Student: The target is an HTH arsR-type domain-containing protein from Micromonosporaceae.

Target sequence: MAGQTFLEADSVAAAALLGAIASPVRWRLLAFLADGATRCVCELQPVAAVPTGLLSYHLRVLREAGLVRATRRGTRVYYTIVADLPEQLHRALPAPGYACADPSVDEAVTR

Starting nanobody: QVQLVESGGGLVQPGRSLRLSCAASGYSIAPYSLAWYRQAPGKQRELVASINILGSTDYADSVKGRFTISRDNGKNTVYLQMNSLKPEDTAVYYCNVGQGSYWGQGTQVTVSS

Tutor: All structures and binding changes here come from a computational model that evaluates predicted interfaces, not from measurements.

Student: Numbering sequentially along each chain, what happens when the nanobody takes serine 33 to arginine in CDR1 and leucine 54 to tryptophan in CDR2?

Tutor: That variant comes out behind in the prediction, so the starting design remains the baseline. Ser33 makes a backbone-to-backbone hydrogen bond with target Glu64, while Leu54 rests against target Ala13, Leu17, Gln88 and Ala92. The larger replacements may crowd these sites, but the variant cannot be placed reliably.

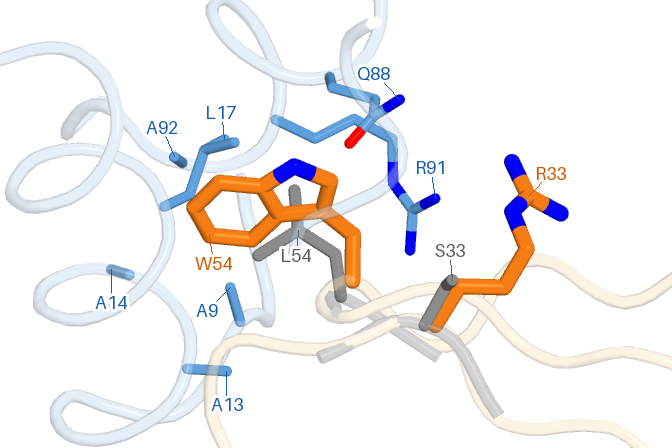
Leucine 54 to tryptophan and serine 33 to arginine are overlaid on the baseline pose, with old side chains gray, new ones orange and target residues, including Leu17 and Gln88, blue. Each close-up shows one of several predicted models, with close polar atoms joined by dashes; some don't hold up in repeat predictions, and the text doesn't count them.

Student: What about alanine 30 to leucine in CDR1 with isoleucine 53 to phenylalanine in CDR2?

Tutor: Predicted affinity is lower. Ala30 only grazes target Val12 and Ala16, whereas Ile53 sits on a hydrophobic target patch of Ala13, Leu17 and Ala65. A rigid ring might fit there less well, though the new pose is uncertain and either substitution could be responsible.

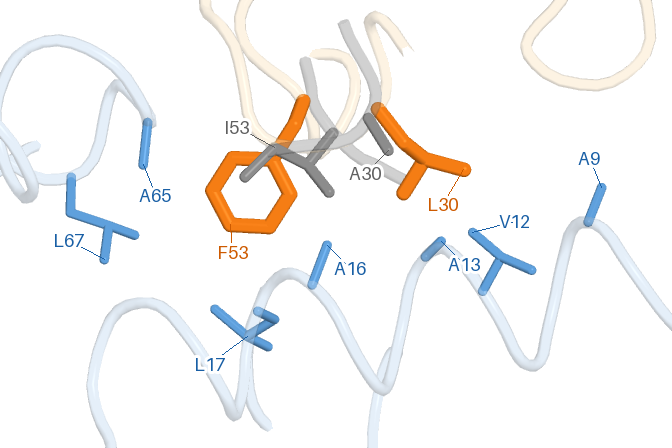
Isoleucine 53 to phenylalanine and alanine 30 to leucine appear near target Val12, Ala13 and Leu17.

Student: And proline 31 to tyrosine in CDR1 with glycine 98 to aspartate in CDR3?

Tutor: The pair is predicted to diminish binding. Pro31 lightly brushes target Ala16, Glu64 and Ala65, and the Gly98 backbone hydrogen-bonds to target Arg63. Proline and glycine often set loop shape, which may be disturbed, but no dependable pose shows this.

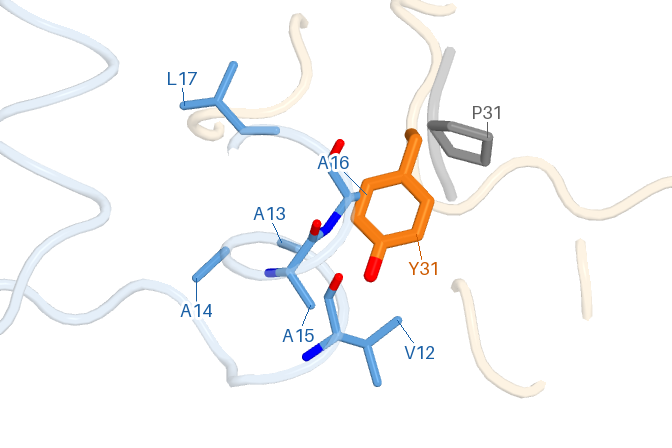
Proline 31 to tyrosine is overlaid on the baseline pose beside target Val12 through Leu17.

Student: How does tyrosine 32 to phenylalanine in CDR1 fare with asparagine 52 to arginine in CDR2?

Tutor: It comes out ahead in the prediction, and both substitutions enter the baseline. Phe32 lies against target Glu64 as tyrosine does, so that contact needs no hydroxyl. Where Asn52 hardly reaches target Gln88, Arg52 forms a salt bridge with target Asp84, although it also nears the target's positive Arg69. Binder Leu54 loses its contact with Gln88. Neither substitution can be credited alone.

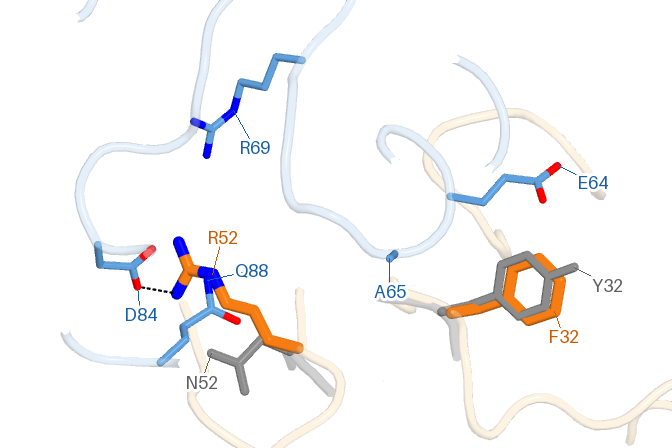
Asparagine 52 to arginine and tyrosine 32 to phenylalanine appear with target Glu64, Arg69 and Asp84.

Student: What does phenylalanine 32 to glutamine do?

Tutor: It is predicted to destabilize the complex greatly. It replaces the ring lying against target Glu64 with a flexible polar side chain. The new contacts are uncertain, but this single substitution suggests that a broad aromatic surface matters here.

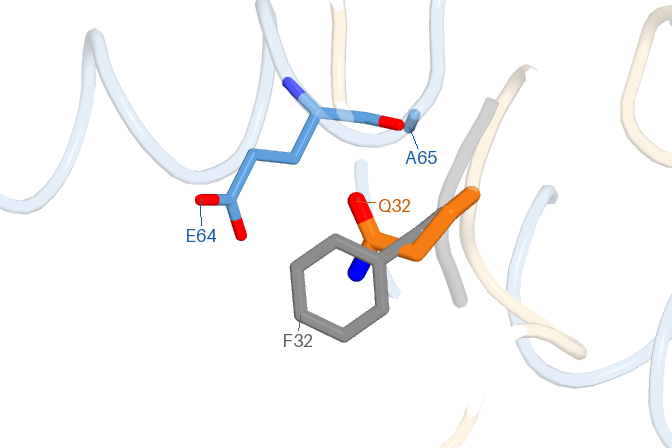
Phenylalanine 32 to glutamine is shown beside target Glu64 and Ala65.

Student: What about serine 33 to isoleucine with glycine 100 to threonine in CDR3?

Tutor: The predicted effect is negative. Ile33 keeps the backbone bond to target Glu64 and adds packing against Ala65 and Gly66, while Thr100 only skims target Arg63 and Glu64. However, binder Gly98 loses its hydrogen bond to Arg63, and binder Ser101 loses those to Arg63 and Glu64. These CDR3 losses plausibly outweigh the added packing.

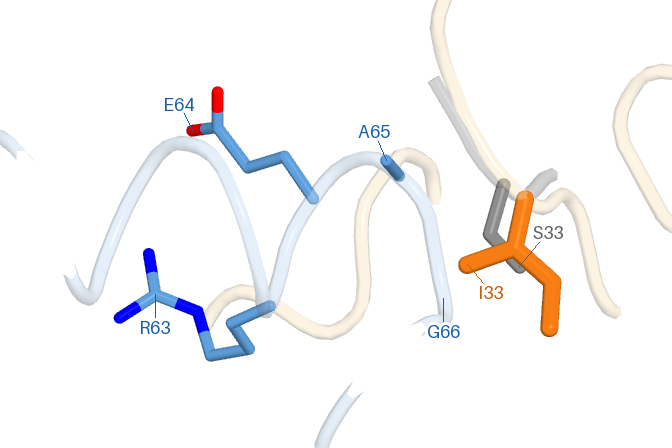
Serine 33 to isoleucine is shown with target Arg63 through Gly66.

Student: And serine 33 to alanine with isoleucine 53 to arginine?

Tutor: Predicted affinity is much lower. Alanine could in principle keep the backbone bond to target Glu64, but arginine would bring a charge onto the target's nonpolar Ala13, Leu17 and Ala65. That mismatch is only an inference, since the variant has no trustworthy pose.

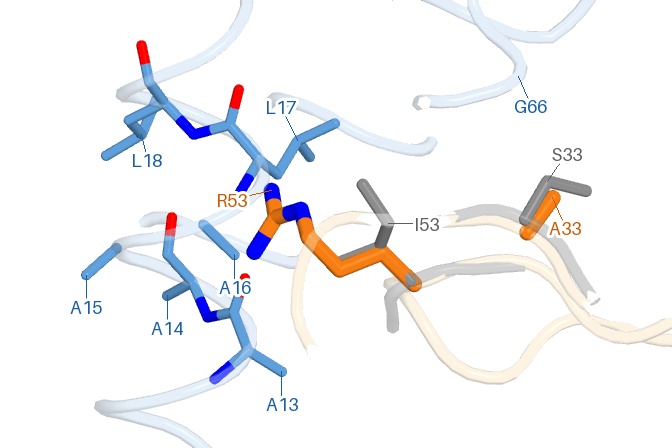
Isoleucine 53 to arginine and serine 33 to alanine are overlaid on the baseline pose near target Ala13, Leu17 and Gly66.

Student: What happens with serine 56 to tyrosine in CDR2?

Tutor: Predicted binding is essentially unchanged, so the baseline keeps serine. Ser56 just brushes target Arg91, whereas the tyrosine ring lies against Gln88 and Arg91. Binder Ile53 and Leu54 also gain contacts with target Ala16 and Gln88, respectively. The contacts do not explain why this extra packing brings no benefit.

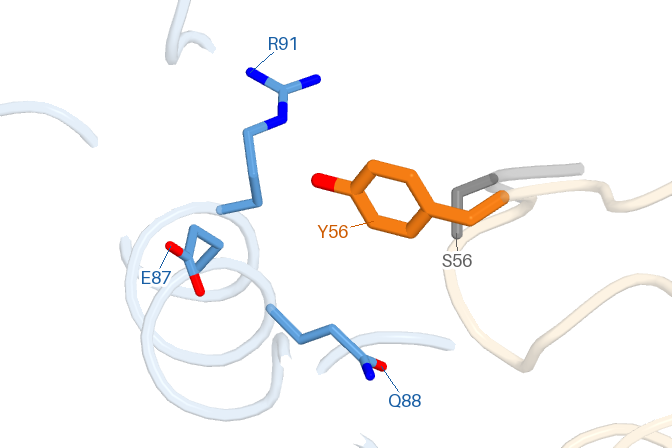
Serine 56 to tyrosine appears beside target Glu87, Gln88 and Arg91.

Student: And serine 33 to tyrosine?

Tutor: This is predicted to boost binding greatly, and Tyr33 joins the baseline. The backbone bond to target Glu64 persists, and the residue now covers target Gly66. Glycine leaves its backbone exposed, which may suit a flat ring. Binder Arg52 and Leu54 also gain packing against target Asp84 and Ala14, respectively. Ile33 reaches Gly66 too, but that variant loses CDR3 hydrogen bonds that survive here.

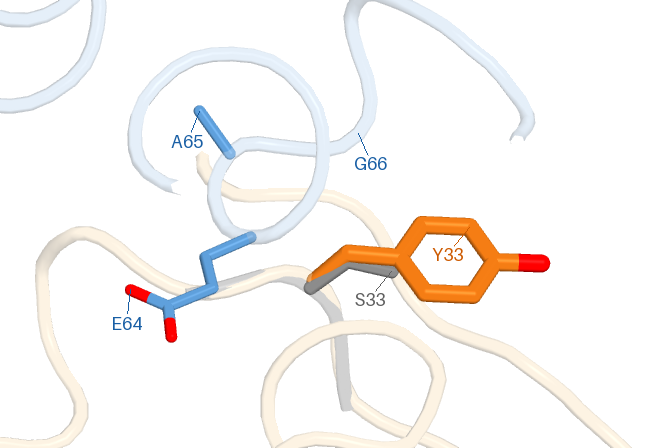
Serine 33 to tyrosine is shown with target Glu64, Ala65 and Gly66.

Student: How about leucine 54 to phenylalanine?

Tutor: It comes out behind in the prediction. Phe54 retains leucine's contacts with target Ala13, Ala14, Leu17, Arg91 and Ala92, adding contact with Asp10 and a backbone hydrogen bond to Arg91. Those gains do not account for the decline; perhaps the ring fits less comfortably between the target's helices.

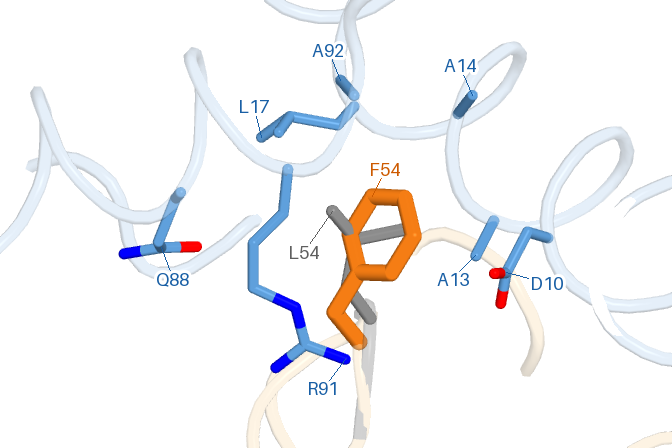
Leucine 54 to phenylalanine appears among target Asp10, Ala13, Leu17 and Arg91.

Student: What about arginine 52 to asparagine with leucine 54 to isoleucine?

Tutor: Together they are predicted to stabilize the complex, and both are carried forward. The restored Asn52 gives up the salt bridge to target Asp84 but still meets Gln88. Ile54 keeps target Ala13, Arg91 and Ala92, trading Ala14 and Leu17 for Gln88. Binder Ile53 gains target Ala16, and binder Ser56 hydrogen-bonds to Arg91. CDR2 may settle better overall, though the two contributions cannot be separated.

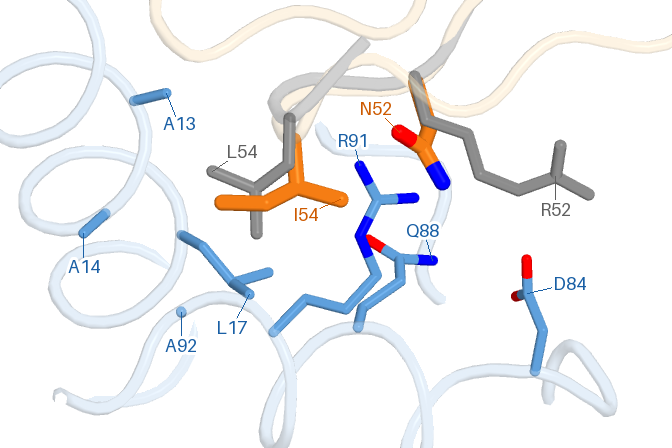
Leucine 54 to isoleucine and arginine 52 to asparagine appear with target Ala13, Asp84, Gln88 and Arg91.

Student: What does serine 101 to lysine do in CDR3?

Tutor: The predicted effect is strongly negative. Ser101 hydrogen-bonds to target Arg63 and Glu64. Lysine makes a salt bridge with Glu64, but loses the Arg63 bond and puts positive charge near target Arg60. A small neutral hydroxyl seems better suited to this surface of mixed charges.

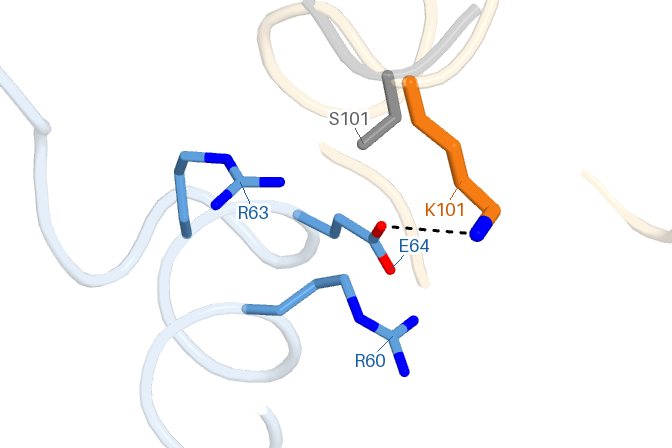
Serine 101 to lysine is shown beside target Arg60, Arg63 and Glu64.

Student: And tyrosine 33 to serine with isoleucine 53 to arginine?

Tutor: That variant falls far behind in the prediction. It removes the ring covering target Gly66 and puts a charged residue where isoleucine meets target Ala13, Ala16, Leu17 and Ala65. Its pose is unresolved, but the earlier comparison of serine and tyrosine suggests that position 33 explains at least part of the drop.

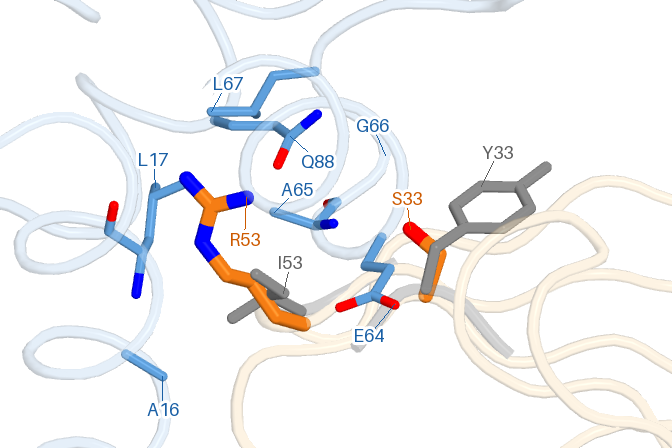
Isoleucine 53 to arginine and tyrosine 33 to serine are overlaid on the baseline pose near target Leu17, Ala65 and Gly66.

Student: What about phenylalanine 32 to leucine with glycine 100 to proline?

Tutor: They are predicted to diminish binding sharply. Leucine is hydrophobic but lacks the flat face that Phe32 offers target Glu64. Gly100 scarcely contacts target Arg63, yet proline could restrict the CDR3 backbone. Without a reliable pose, both explanations remain tentative.

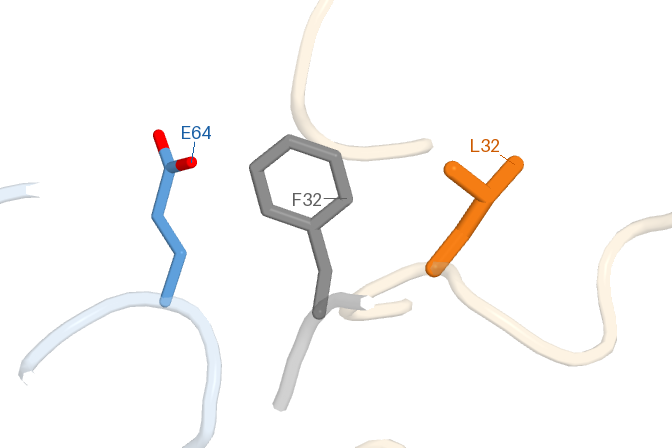
Phenylalanine 32 to leucine appears next to target Glu64.

Student: How does asparagine 52 to aspartate fare with serine 101 to arginine?

Tutor: Predicted affinity is lower. Asp52 exchanges packing against target Gln88 for a hydrogen bond. Arg101, like lysine, forms a salt bridge with target Glu64 while losing the Arg63 bond and approaching Arg60. The same repulsion may be at work, though the aspartate's share is unknown.

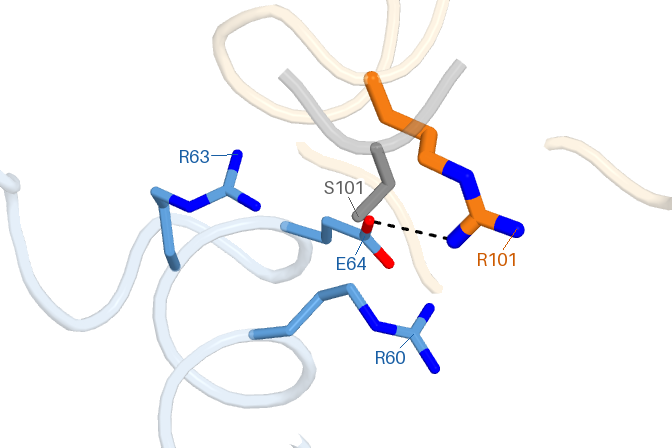
Serine 101 to arginine is shown with target Arg60, Arg63 and Glu64.

Student: And isoleucine 53 to glycine with serine 101 to aspartate?

Tutor: This pair is predicted to destabilize the complex severely. Glycine removes the side chain covering the patch around target Leu17, and aspartate would put negative charge where serine bonds to target Glu64. Either could hurt, and the new arrangement is too uncertain to tell.

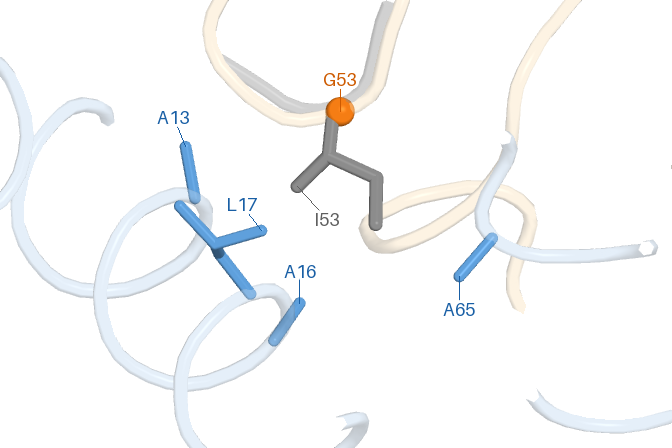
Isoleucine 53 to glycine is overlaid on the baseline pose by target Ala13, Ala16, Leu17 and Ala65.

Student: What happens with tyrosine 33 to arginine and isoleucine 53 to valine?

Tutor: Predicted affinity is far lower. A flexible, charged chain replaces the ring over target Gly66, and valine offers one carbon fewer to the patch around target Leu17. Both sites may lose packing, but there is no credible pose to confirm it.

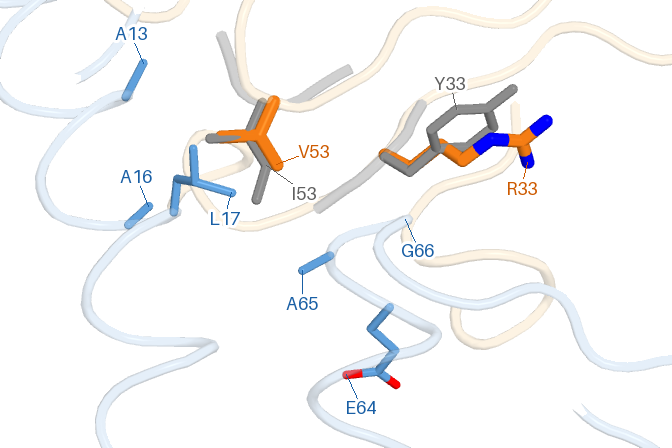
Isoleucine 53 to valine and tyrosine 33 to arginine appear near target Leu17, Ala65 and Gly66.

Student: What about isoleucine 53 to tryptophan with glycine 100 to aspartate?

Tutor: It comes out far behind in the prediction. The nanobody shifts, with Trp53 leaving target Ala16 and Ala65 and reaching Gln88, Arg91 and Ala92. Asp100 forms a salt bridge with target Arg72, and binder Tyr33 gains contacts with target Arg69. Meanwhile, binder Ile54 loses target Ala13 and Ala92, and binder Ser56 loses its bond to Arg91. The bulky ring may displace its neighbors, although the aspartate could also drive the shift.

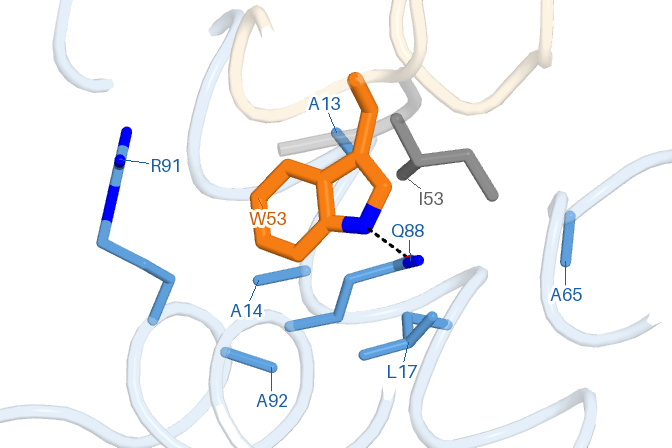
Isoleucine 53 to tryptophan is shown among target Ala13, Leu17, Gln88 and Arg91.

Student: Which design is best overall?

Tutor: The one carrying tyrosine 32 to phenylalanine, serine 33 to tyrosine and leucine 54 to isoleucine, with position 52 back at asparagine. Its predicted affinity is much higher than the starting design's, and its interface is modelled with confidence.

Final sequence: QVQLVESGGGLVQPGRSLRLSCAASGYSIAPFYLAWYRQAPGKQRELVASINIIGSTDYADSVKGRFTISRDNGKNTVYLQMNSLKPEDTAVYYCNVGQGSYWGQGTQVTVSS

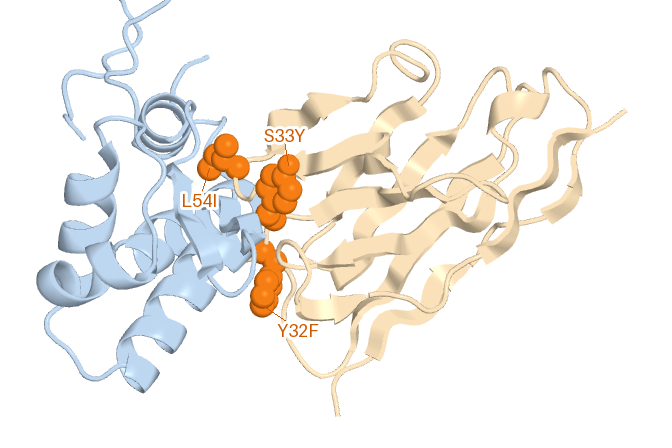
The whole final complex shows the target in pale blue, the binder in pale orange and side chains that differ from the start as orange spheres.

Student: So what does this target want from a binder?

Tutor: In CDR1, the predictions favor aromatic rings: Phe32 against target Glu64, and Tyr33 over target Gly66 with its backbone bonded to Glu64. Single substitutions support both.

In CDR2, they favor medium-sized, branched hydrophobic side chains: Ile53 on target Ala13, Ala16, Leu17 and Ala65, and Ile54 reaching Gln88, Arg91 and Ala92. Every variant replacing Ile53 falls behind, though each carries a second substitution. Neutral Asn52 and Ser56 suffice alongside them.

In CDR3, they favor keeping the hydrogen bonds from Gly98 to target Arg63, from Gln99 to target Arg63 and Val68, and from a small, neutral Ser101 to Arg63 and Glu64, although Gln99 itself is never varied.

The predictions argue against positive charge at binder position 101, large rings at 54 and, more tentatively, charge or a change of size at 53. An added contact or salt bridge is no assurance of better predicted binding, especially when existing hydrogen bonds are lost.